Mutating a nanobody against a bacterial cAMP-binding domain

The target was a cAMP-binding domain from Bacteroidota, of the kind found in CRP and in regulatory subunits of cAMP-dependent protein kinases.

Target sequence: MAKELIDHFRNYIALDTEEAEQIMGFFQSKNCRKREELVATGTKSKFHFFVVKGCLRMFFTDQKGNEQTIQFAIENWWLTDYFAFENQMTMGFTIQALEQTNVFQITYKDQEKLLKQFPKLERYFRLIYQRAYSASQLRTKYFYDFSREEFYHHFNDNFPEFTRRIPQHILASFLNMTPEYLSEIKSKKRS

Starting nanobody, numbered sequentially along the chain: QVQLVESGGGSVQAGGSLRLSCAASGSISSLFIAGWFRQAPGKEREGVAALLVKSGIQYYANSVKGRFTVSLDNAKNTVYLQMNSLKPEDTALYYCAAGGRGALITGRRSSMQYWGQGTQVTVSA

Folding the sequences together gives this model.
């Protein structure tokens, strides 16, 4: 049950069996159906989510009523609205399961207690956040360096399983293009 | 470089209203998030309200939702906090803060790059 999260921690820090058992006591397991909203914009930020199996997205609805997807999380990724979570504010975004998804979830208070009791997890989260931030910087650079078609092909070439897994309209939103344009790109043979 | 200067603090009776202003010396449009934090005596600094500069997405502490409104005037380079139905527990030193992409990603208070010096709000019973 807790093996996936503990194995993931162990990729970065040393944990014995007793520590692993104590750490998992801070987390709740949750099963989510496809399209289930784990938390909606404007509601309380409560949880930081770790994906055991499945896929989450984070999105907002713009002034025109269009959903704009800004982030995904698949197996072994963390997701929340970090500004809302860290500051205990209302959510600026909605988090939704894109398929049947299993997560571990932890409250802000319990995460603070966890890090106080197990300080080596501070290093773990620093490394995870650095990796997430580096990916965000690369995505920003790609918007400057590539056309949207080139960006799709570069992303798809490096993450083909991910791009096939995500519904097309949501992937298009993430790549900042229309679903129709993405469909045109996918139907063309790349020179 | 951004400098933030708050104004509009003062004393008011419970049920009253105040409007805080935060004027930025540099372009606030180059930042990703701006907003307000507060600190009452003997308490830790807490978030009050914030917004994402480009999208206008708003964040509110649960204790102020429905009573406070954060807004941005890009032309005046100014962030506002409209505070209605004020309560004695809203008494605090209010800080304007702004941050770049890092603050959006991590959410940590230490990721806010720019802070004002604060303006006092006192709400009497």
């Amino acid at each position: 049950m807790a093996k996936e999260l503990i194995d993931h921690f162990r990729n970065y820090i040393a944990l014995d069996t007793e520590e692993a058992e104590q750490i998992m006591g801070f987390f709740q397991s949750k099963n989510c159906r496809k399209r289930e909203e784990l938390v909606a914009t404007g509601t309380k930020s409560k949880f930081h989510f770790f994906v055991v199996k499945g896929c989450l997205r984070m999105f907002f609805t713009d002034q025109k009523g269009n959903e704009q997807t800004i982030q995904f999380a698949i197996e072994n990724w963390w997701l929340t609205d970090y500004f809302a979570f860290e500051n205990q504010m209302t959510m600026g975004f909605t988090i939704q399961a894109l398929e049947q998804t299993n997560v571990f979830q932890i409250t802000y208070k319990d995460q603070e207690k966890l890090l106080k009791q197990f300080p080596k997890l501070e290093r773990y989260f620093r490394l995870i956040y650095q990796r997430a931030y580096s990916a965000s910087q690369l995505r920003t650079k790609y918007f400057y360096d590539f056309s949207r078609e080139e960006f799709y092909h570069h992303f798809n070439d490096n993450f083909p399983e991910f791009t096939r897994r995500i519904p097309q309209h949501i992937l298009a939103s993430f790549l900042n293009m229309t679903p129709e344009y993405l469909s045109e790109i996918k139907s063309k043979k790349r020179s | 470089q951004v400098q933030l200067v708050e104004s509009g603090g003062g004393s008011v009776q419970a049920g009253g209203s105040l409007r805080l202003s935060c004027a930025a010396s540099g372009s606030i449009s180059s930042l990703f998030i701006a907003g307000w934090f507060r600190q009452a005596p003997g308490k830790e600094r807490e978030g009050v309200a914030a917004l994402l500069v480009k999208s206008g997405i708003q964040y509110y502490a649960n204790s102020v939702k429905g009573r406070f409104t954060v807004s941005l005037d890009n032309a005046k380079n100014t962030v506002y906090l409209q505070m209605n139905s004020l309560k004695p527990e809203d008494t605090a030193l209010y800080y304007c803060a702004a941050g770049g992409r890092g603050a959006l990603i991590t959410g940590r208070r230490s990721s806010m790059q720019y802070w004002g010096q604060g303006t006092q709000v006192t709400v009497s019973a």

All structures and binding outcomes here were predicted from modeled interfaces, not measured.

The Leu52Ala/Ala103Leu variant's predicted grip on the target was far looser than the starting design's. Binder Leu52 in CDR2 had only grazed target Phe93, and Ala103 in CDR3 had only grazed target Phe83. The variant could not be placed reliably, and such faint contacts did not explain so large a loss. The starting design remained the running best.

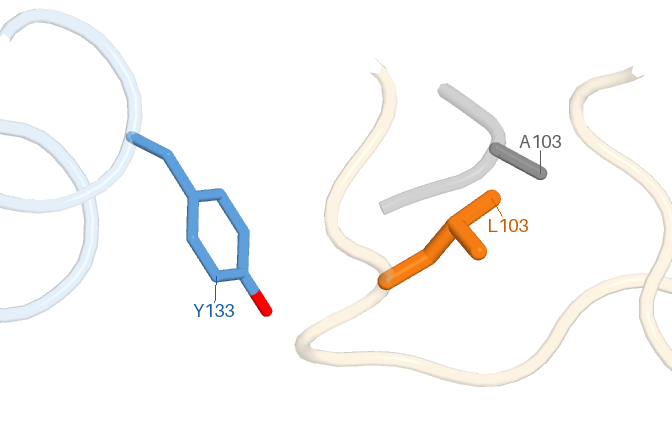
Ala103Leu is overlaid on the earlier pose near target Tyr133, with the old side chain gray, the new one orange and the target blue. In every panel, a dashed line is a polar contact in that particular model; only those that persist from model to model count as bonds in the text.

Where Arg101Lys/Ile105Glu was made, predicted affinity climbed. In CDR3, Arg101 had merely brushed the target's helical Ser136 and Thr140, whereas Lys101 hydrogen-bonded to both. Glu105 kept the packing that isoleucine had made against target Tyr133 and added a hydrogen bond to Ser136. Pairing with these hydroxyl groups probably outweighed a lost contact between binder Ser55 and target Phe60, though neither mutation could be credited alone. Both were carried forward.

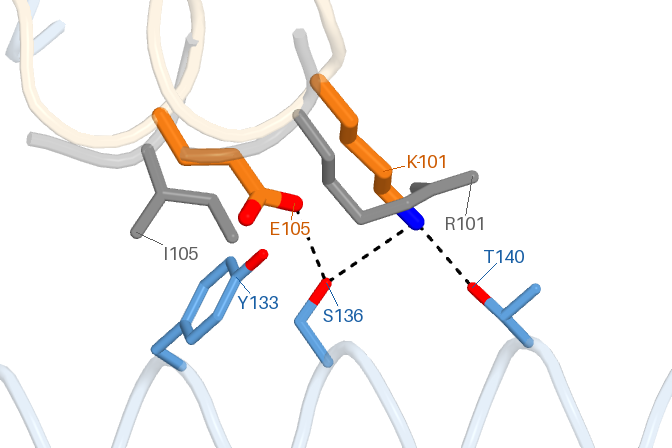
Arg101Lys and Ile105Glu are shown with target Tyr133, Ser136 and Thr140.

When introduced into this new running best, Phe32Ala/Leu104Phe improved predicted binding. Binder position 32 in CDR1 made no lasting contact as either residue. In CDR3, Leu104 had scarcely reached target Phe83, but Phe104 lay against both Phe83 and Phe93. The larger ring plausibly covered this aromatic patch better, although an indirect contribution from Ala32 could not be excluded. Both mutations joined the running best.

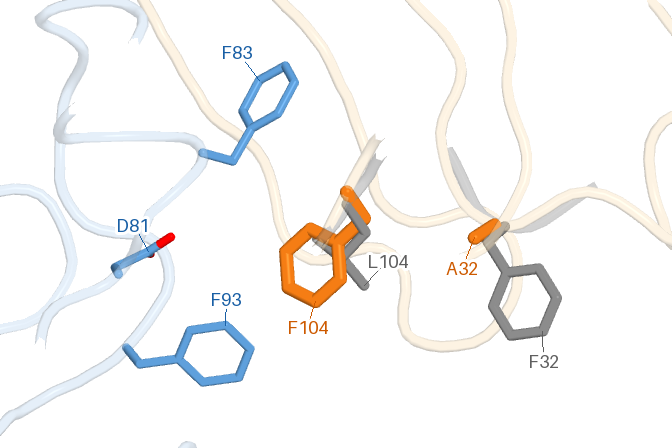
Leu104Phe and Phe32Ala are shown with target Asp81, Phe83 and Phe93.

The Ile57Val/Tyr59Arg mutations severely compromised predicted affinity and were dropped. In CDR2, Ile57 had rested on target Phe60, Gly92 and Phe93. Tyr59 had hydrogen-bonded to target Asp81 while packing against it and against Phe83, Ala84, Met89, Met91 and Gly92. No dependable complex emerged for the variant. Arginine could in principle pair with aspartate, but it probably suited the otherwise nonpolar surroundings poorly, and valine offered less surface than isoleucine.

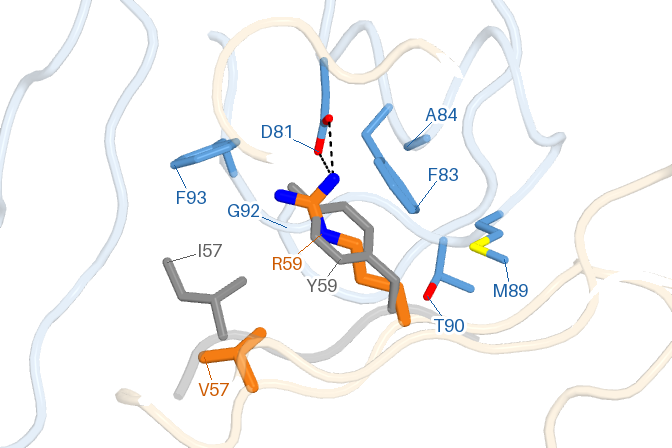
Tyr59Arg and Ile57Val are shown with target Asp81, Phe83, Met89, Gly92 and Phe93.

The prediction for Tyr59Phe/Gly107Arg placed it far below the running best, which was kept. Phenylalanine lacked the hydroxyl needed for the bond to target Asp81. In CDR3, Gly107 had bonded through its backbone to target Asn87, perhaps in a conformation unfavorable for arginine. With no trustworthy model of the bound variant, either explanation remained possible.

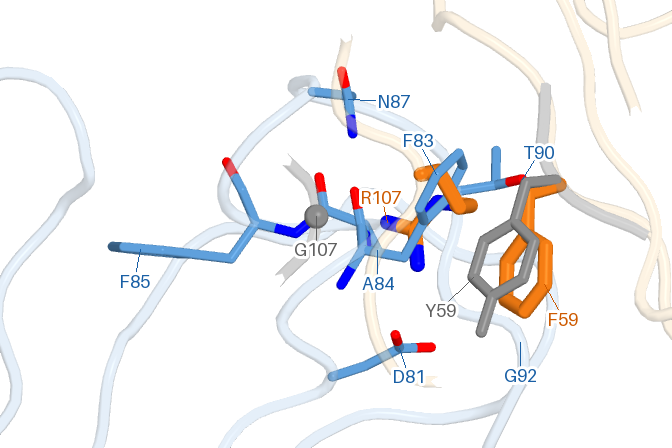
Tyr59Phe and Gly107Arg are overlaid on the earlier pose near target Asp81, Phe83 and Asn87.

The Ala50Phe/Arg108Lys variant's modeled grip was much looser, and it was set aside. Ala50 in CDR2 had touched target Phe83, and Phe50 reached Met89 as well, while position 108 in CDR3 stayed peripheral near target Glu86. New hydrogen bonds formed to target Asn87 and Gln88, but binder Phe104 lost its packing against Phe83 and Phe93, and Lys101 lost its bond to Thr140. The added bulk may have shifted the binder, gaining some contacts at the expense of better ones.

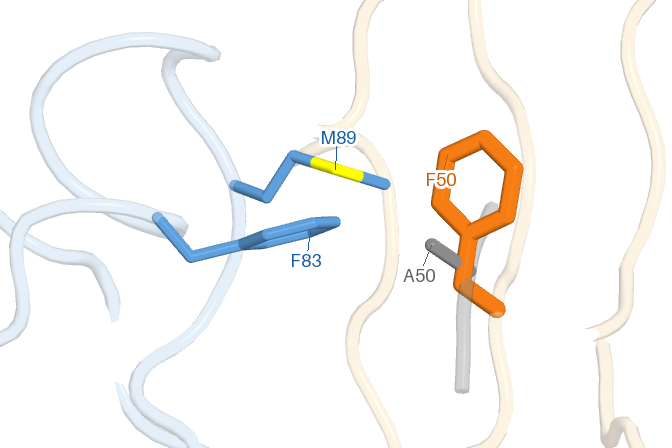
Ala50Phe is shown with target Phe83 and Met89.

Where Ile57Met/Thr106Leu was made, predicted affinity fell steeply, and neither mutation was kept. Thr106 in CDR3 had only skimmed target Tyr82 and Glu86, and the variant's placement was too uncertain to reveal new contacts. Flexible methionine may have fitted the target's Phe60 and Phe93 less well than branched isoleucine did.

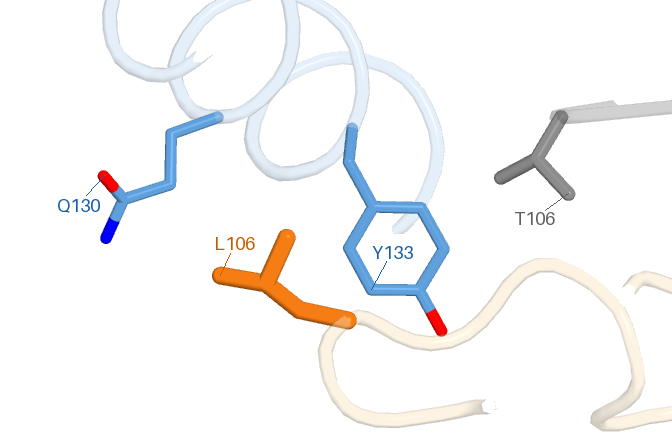
Thr106Leu is overlaid on the earlier pose near target Gln130 and Tyr133.

When introduced into the running best, Ile57Thr/Thr106Ala greatly impaired predicted binding and was discarded. Binder Thr57 still met target Gly92 but no longer packed against Phe60 or Phe93, and Ala106 made no persistent contact. A smaller, polar residue at 57 probably left the aromatic surface poorly covered, although the change at 106 may also have mattered.

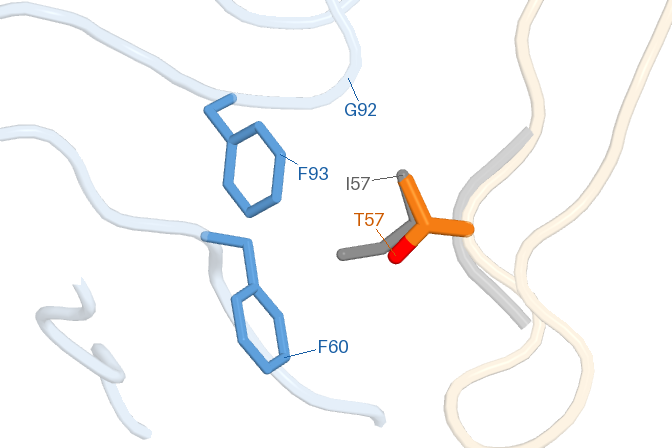
Ile57Thr is shown with target Phe60, Gly92 and Phe93.

The Ala50Ile/Thr106Met mutations sharply reduced computed affinity and were not retained. Like phenylalanine before it, Ile50 contacted target Phe83 and Met89, while Met106 found no steady partner. Binder Asn62 gained a bond to the backbone of target Gln88, but binder Lys65, Lys101 and Phe104 lost their respective contacts with Gly42, Thr140 and Phe93. Bulk at position 50 again seemed to disturb distant parts of the interface.

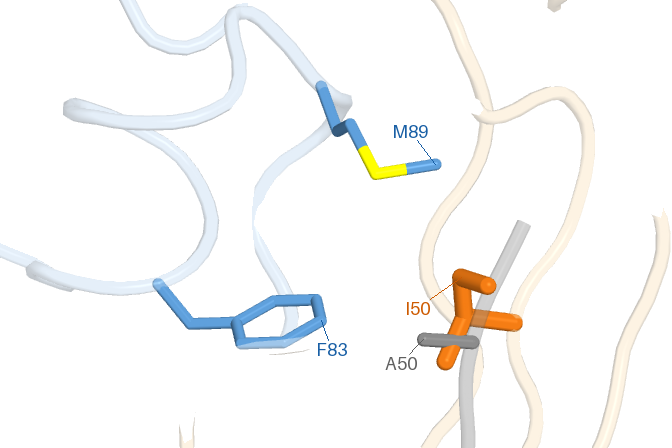
Ala50Ile is shown with target Phe83 and Met89.

Modeling put Lys101His/Thr106Ile far below the running best, which stood unchanged. No clear binding arrangement was found. Histidine, shorter and usually uncharged, may have been unable to reproduce lysine's bonds to target Ser136 and Thr140, but its effect could not be separated from that of replacing binder Thr106.

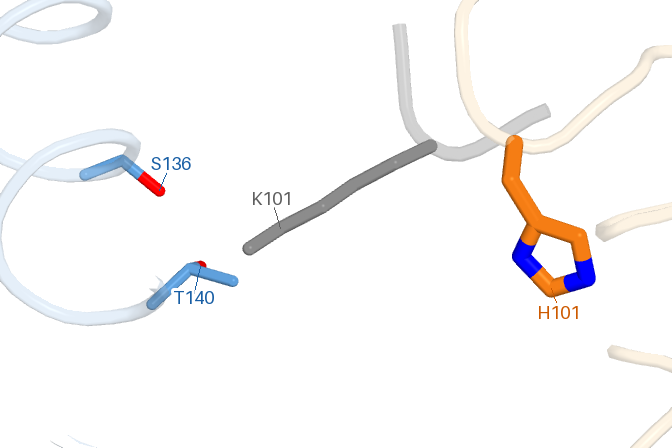
Lys101His is shown with target Ser136 and Thr140.

The Tyr59His/Gly107Val variant's predicted hold was far weaker, and it was dropped. Its position on the target was unresolved. The smaller, more polar histidine ring probably could not both reach target Asp81 and cover the nonpolar residues nearby. Valine may also have strained the backbone that had bonded to target Asn87.

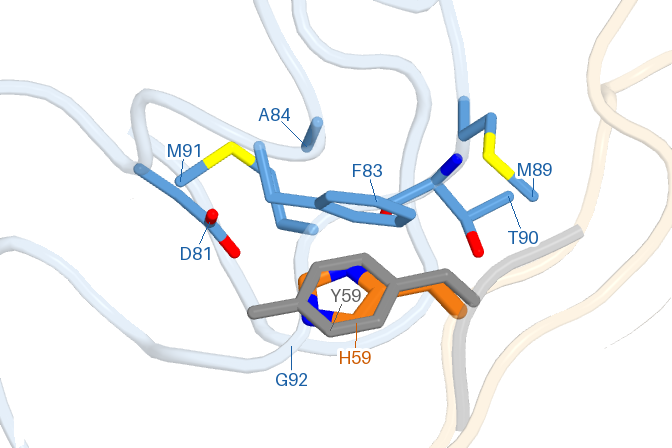
Tyr59His is shown with target Asp81, Phe83, Ala84, Met89 and Met91.

Where Glu105Val/Arg108Gly was made, expected affinity dropped sharply, and the running best stayed. The model offered no reliable contacts, but valine's side chain could not have kept glutamate's hydrogen bond to target Ser136. Binder Arg108 had hardly touched target Glu86, so any harm from glycine may have come from loosening CDR3.

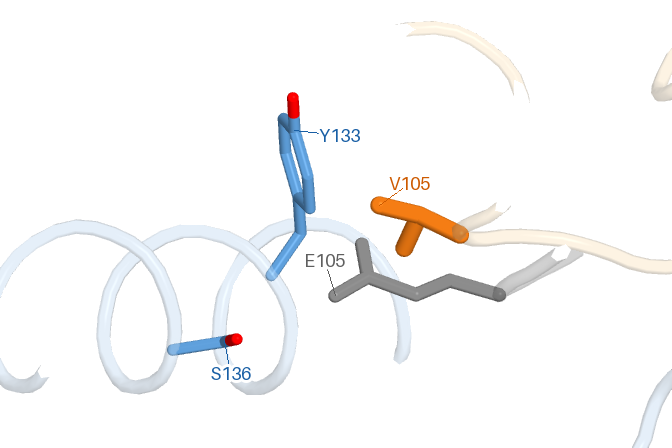
Glu105Val is shown with target Tyr133 and Ser136.

When introduced into the binder, Ala50Met/Glu105Asn strongly impaired modeled binding and was rejected. Met50 still touched target Phe83, but the shorter Asn105 held neither Tyr133 nor Ser136. Binder Asn62 and Arg108 gained contacts with target Gln88 and Glu86, while Lys65, Lys101 and Phe104 lost theirs with Gly42, Thr140 and Phe83. This resembled the other enlargements at position 50, suggesting crowding there as well as insufficient reach at 105.

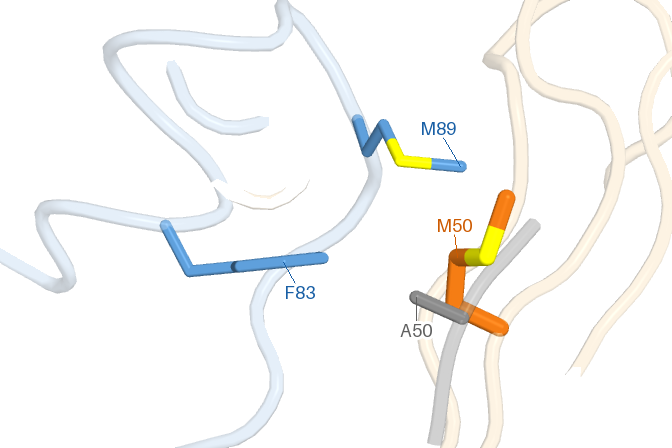
Ala50Met is shown with target Phe83 and Met89.

The Ile33Leu/Tyr59Leu mutations badly compromised predicted affinity and were left behind. Ile33 in CDR1 had leaned on target Phe83, and leucine's different branching may have spoiled that fit. Leucine at 59 supplied neither a flat ring nor a hydroxyl for target Asp81. No credible bound structure was available to distinguish these effects.

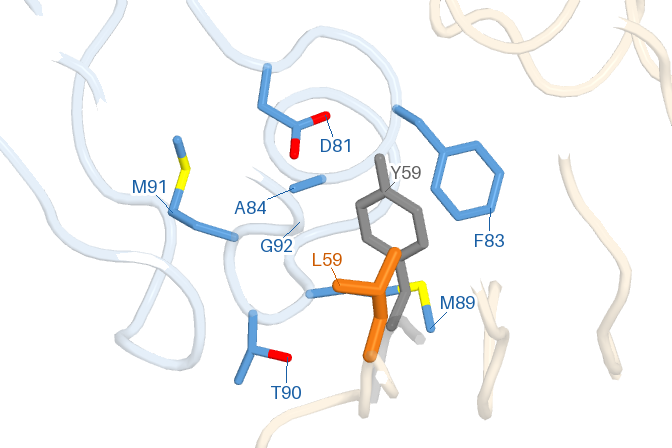
Tyr59Leu is shown with target Asp81, Phe83, Ala84, Met89 and Met91.

The prediction for Tyr59Arg/Lys101Ser placed it far below the running best, and it was not adopted. The variant had no well-defined orientation on the target. It probably weakened separate regions at once, removing the ring beside target Phe83 and leaving serine too short to bridge target Ser136 and Thr140.

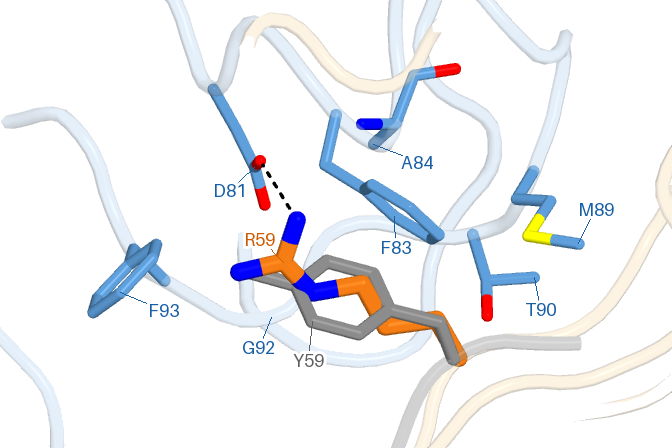
Tyr59Arg is shown with target Asp81, Phe83, Ala84, Met89 and Phe93.

The best design overall carried Phe32Ala/Arg101Lys/Leu104Phe/Ile105Glu. It was predicted to bind far better than the starting nanobody, and its interface was modeled with moderate confidence.

Final sequence: QVQLVESGGGSVQAGGSLRLSCAASGSISSLAIAGWFRQAPGKEREGVAALLVKSGIQYYANSVKGRFTVSLDNAKNTVYLQMNSLKPEDTALYYCAAGGKGAFETGRRSSMQYWGQGTQVTVSA

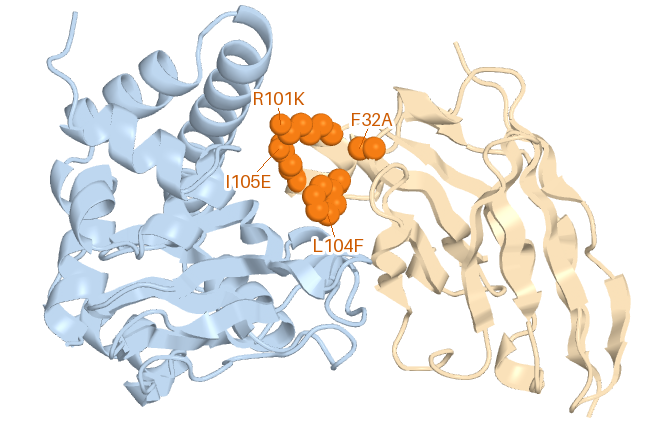
The final complex is shown with the target pale blue, the binder pale orange and the side chains that differ from the start as orange spheres.

Taken together, the predictions favored a binder that covered the target's aromatic patch with closely fitted nonpolar side chains: Ile33 and a small Ala50 against Phe83, Ile57 against Phe60 and Phe93, and Phe104 across Phe83 and Phe93. They favored tyrosine at binder position 59, combining broad packing with a hydrogen bond to target Asp81. Along the helical surface formed by target Tyr133, Ser136 and Thr140, they favored the long, hydrogen-bonding pair Lys101 and Glu105. Backbone bonds from binder Tyr60 to target Thr90 and from Gly107 to Asn87 completed the interface, along with framework Asn62 and Lys65 at target Lys44 and Gly42.

The predictions disfavored variants that enlarged Ala50, shortened Lys101 or Glu105, or replaced Ile57, Tyr59, Gly107 or even the lightly engaged Thr106. Because the mutations always came in pairs, these preferences rested on recurring patterns rather than isolated effects.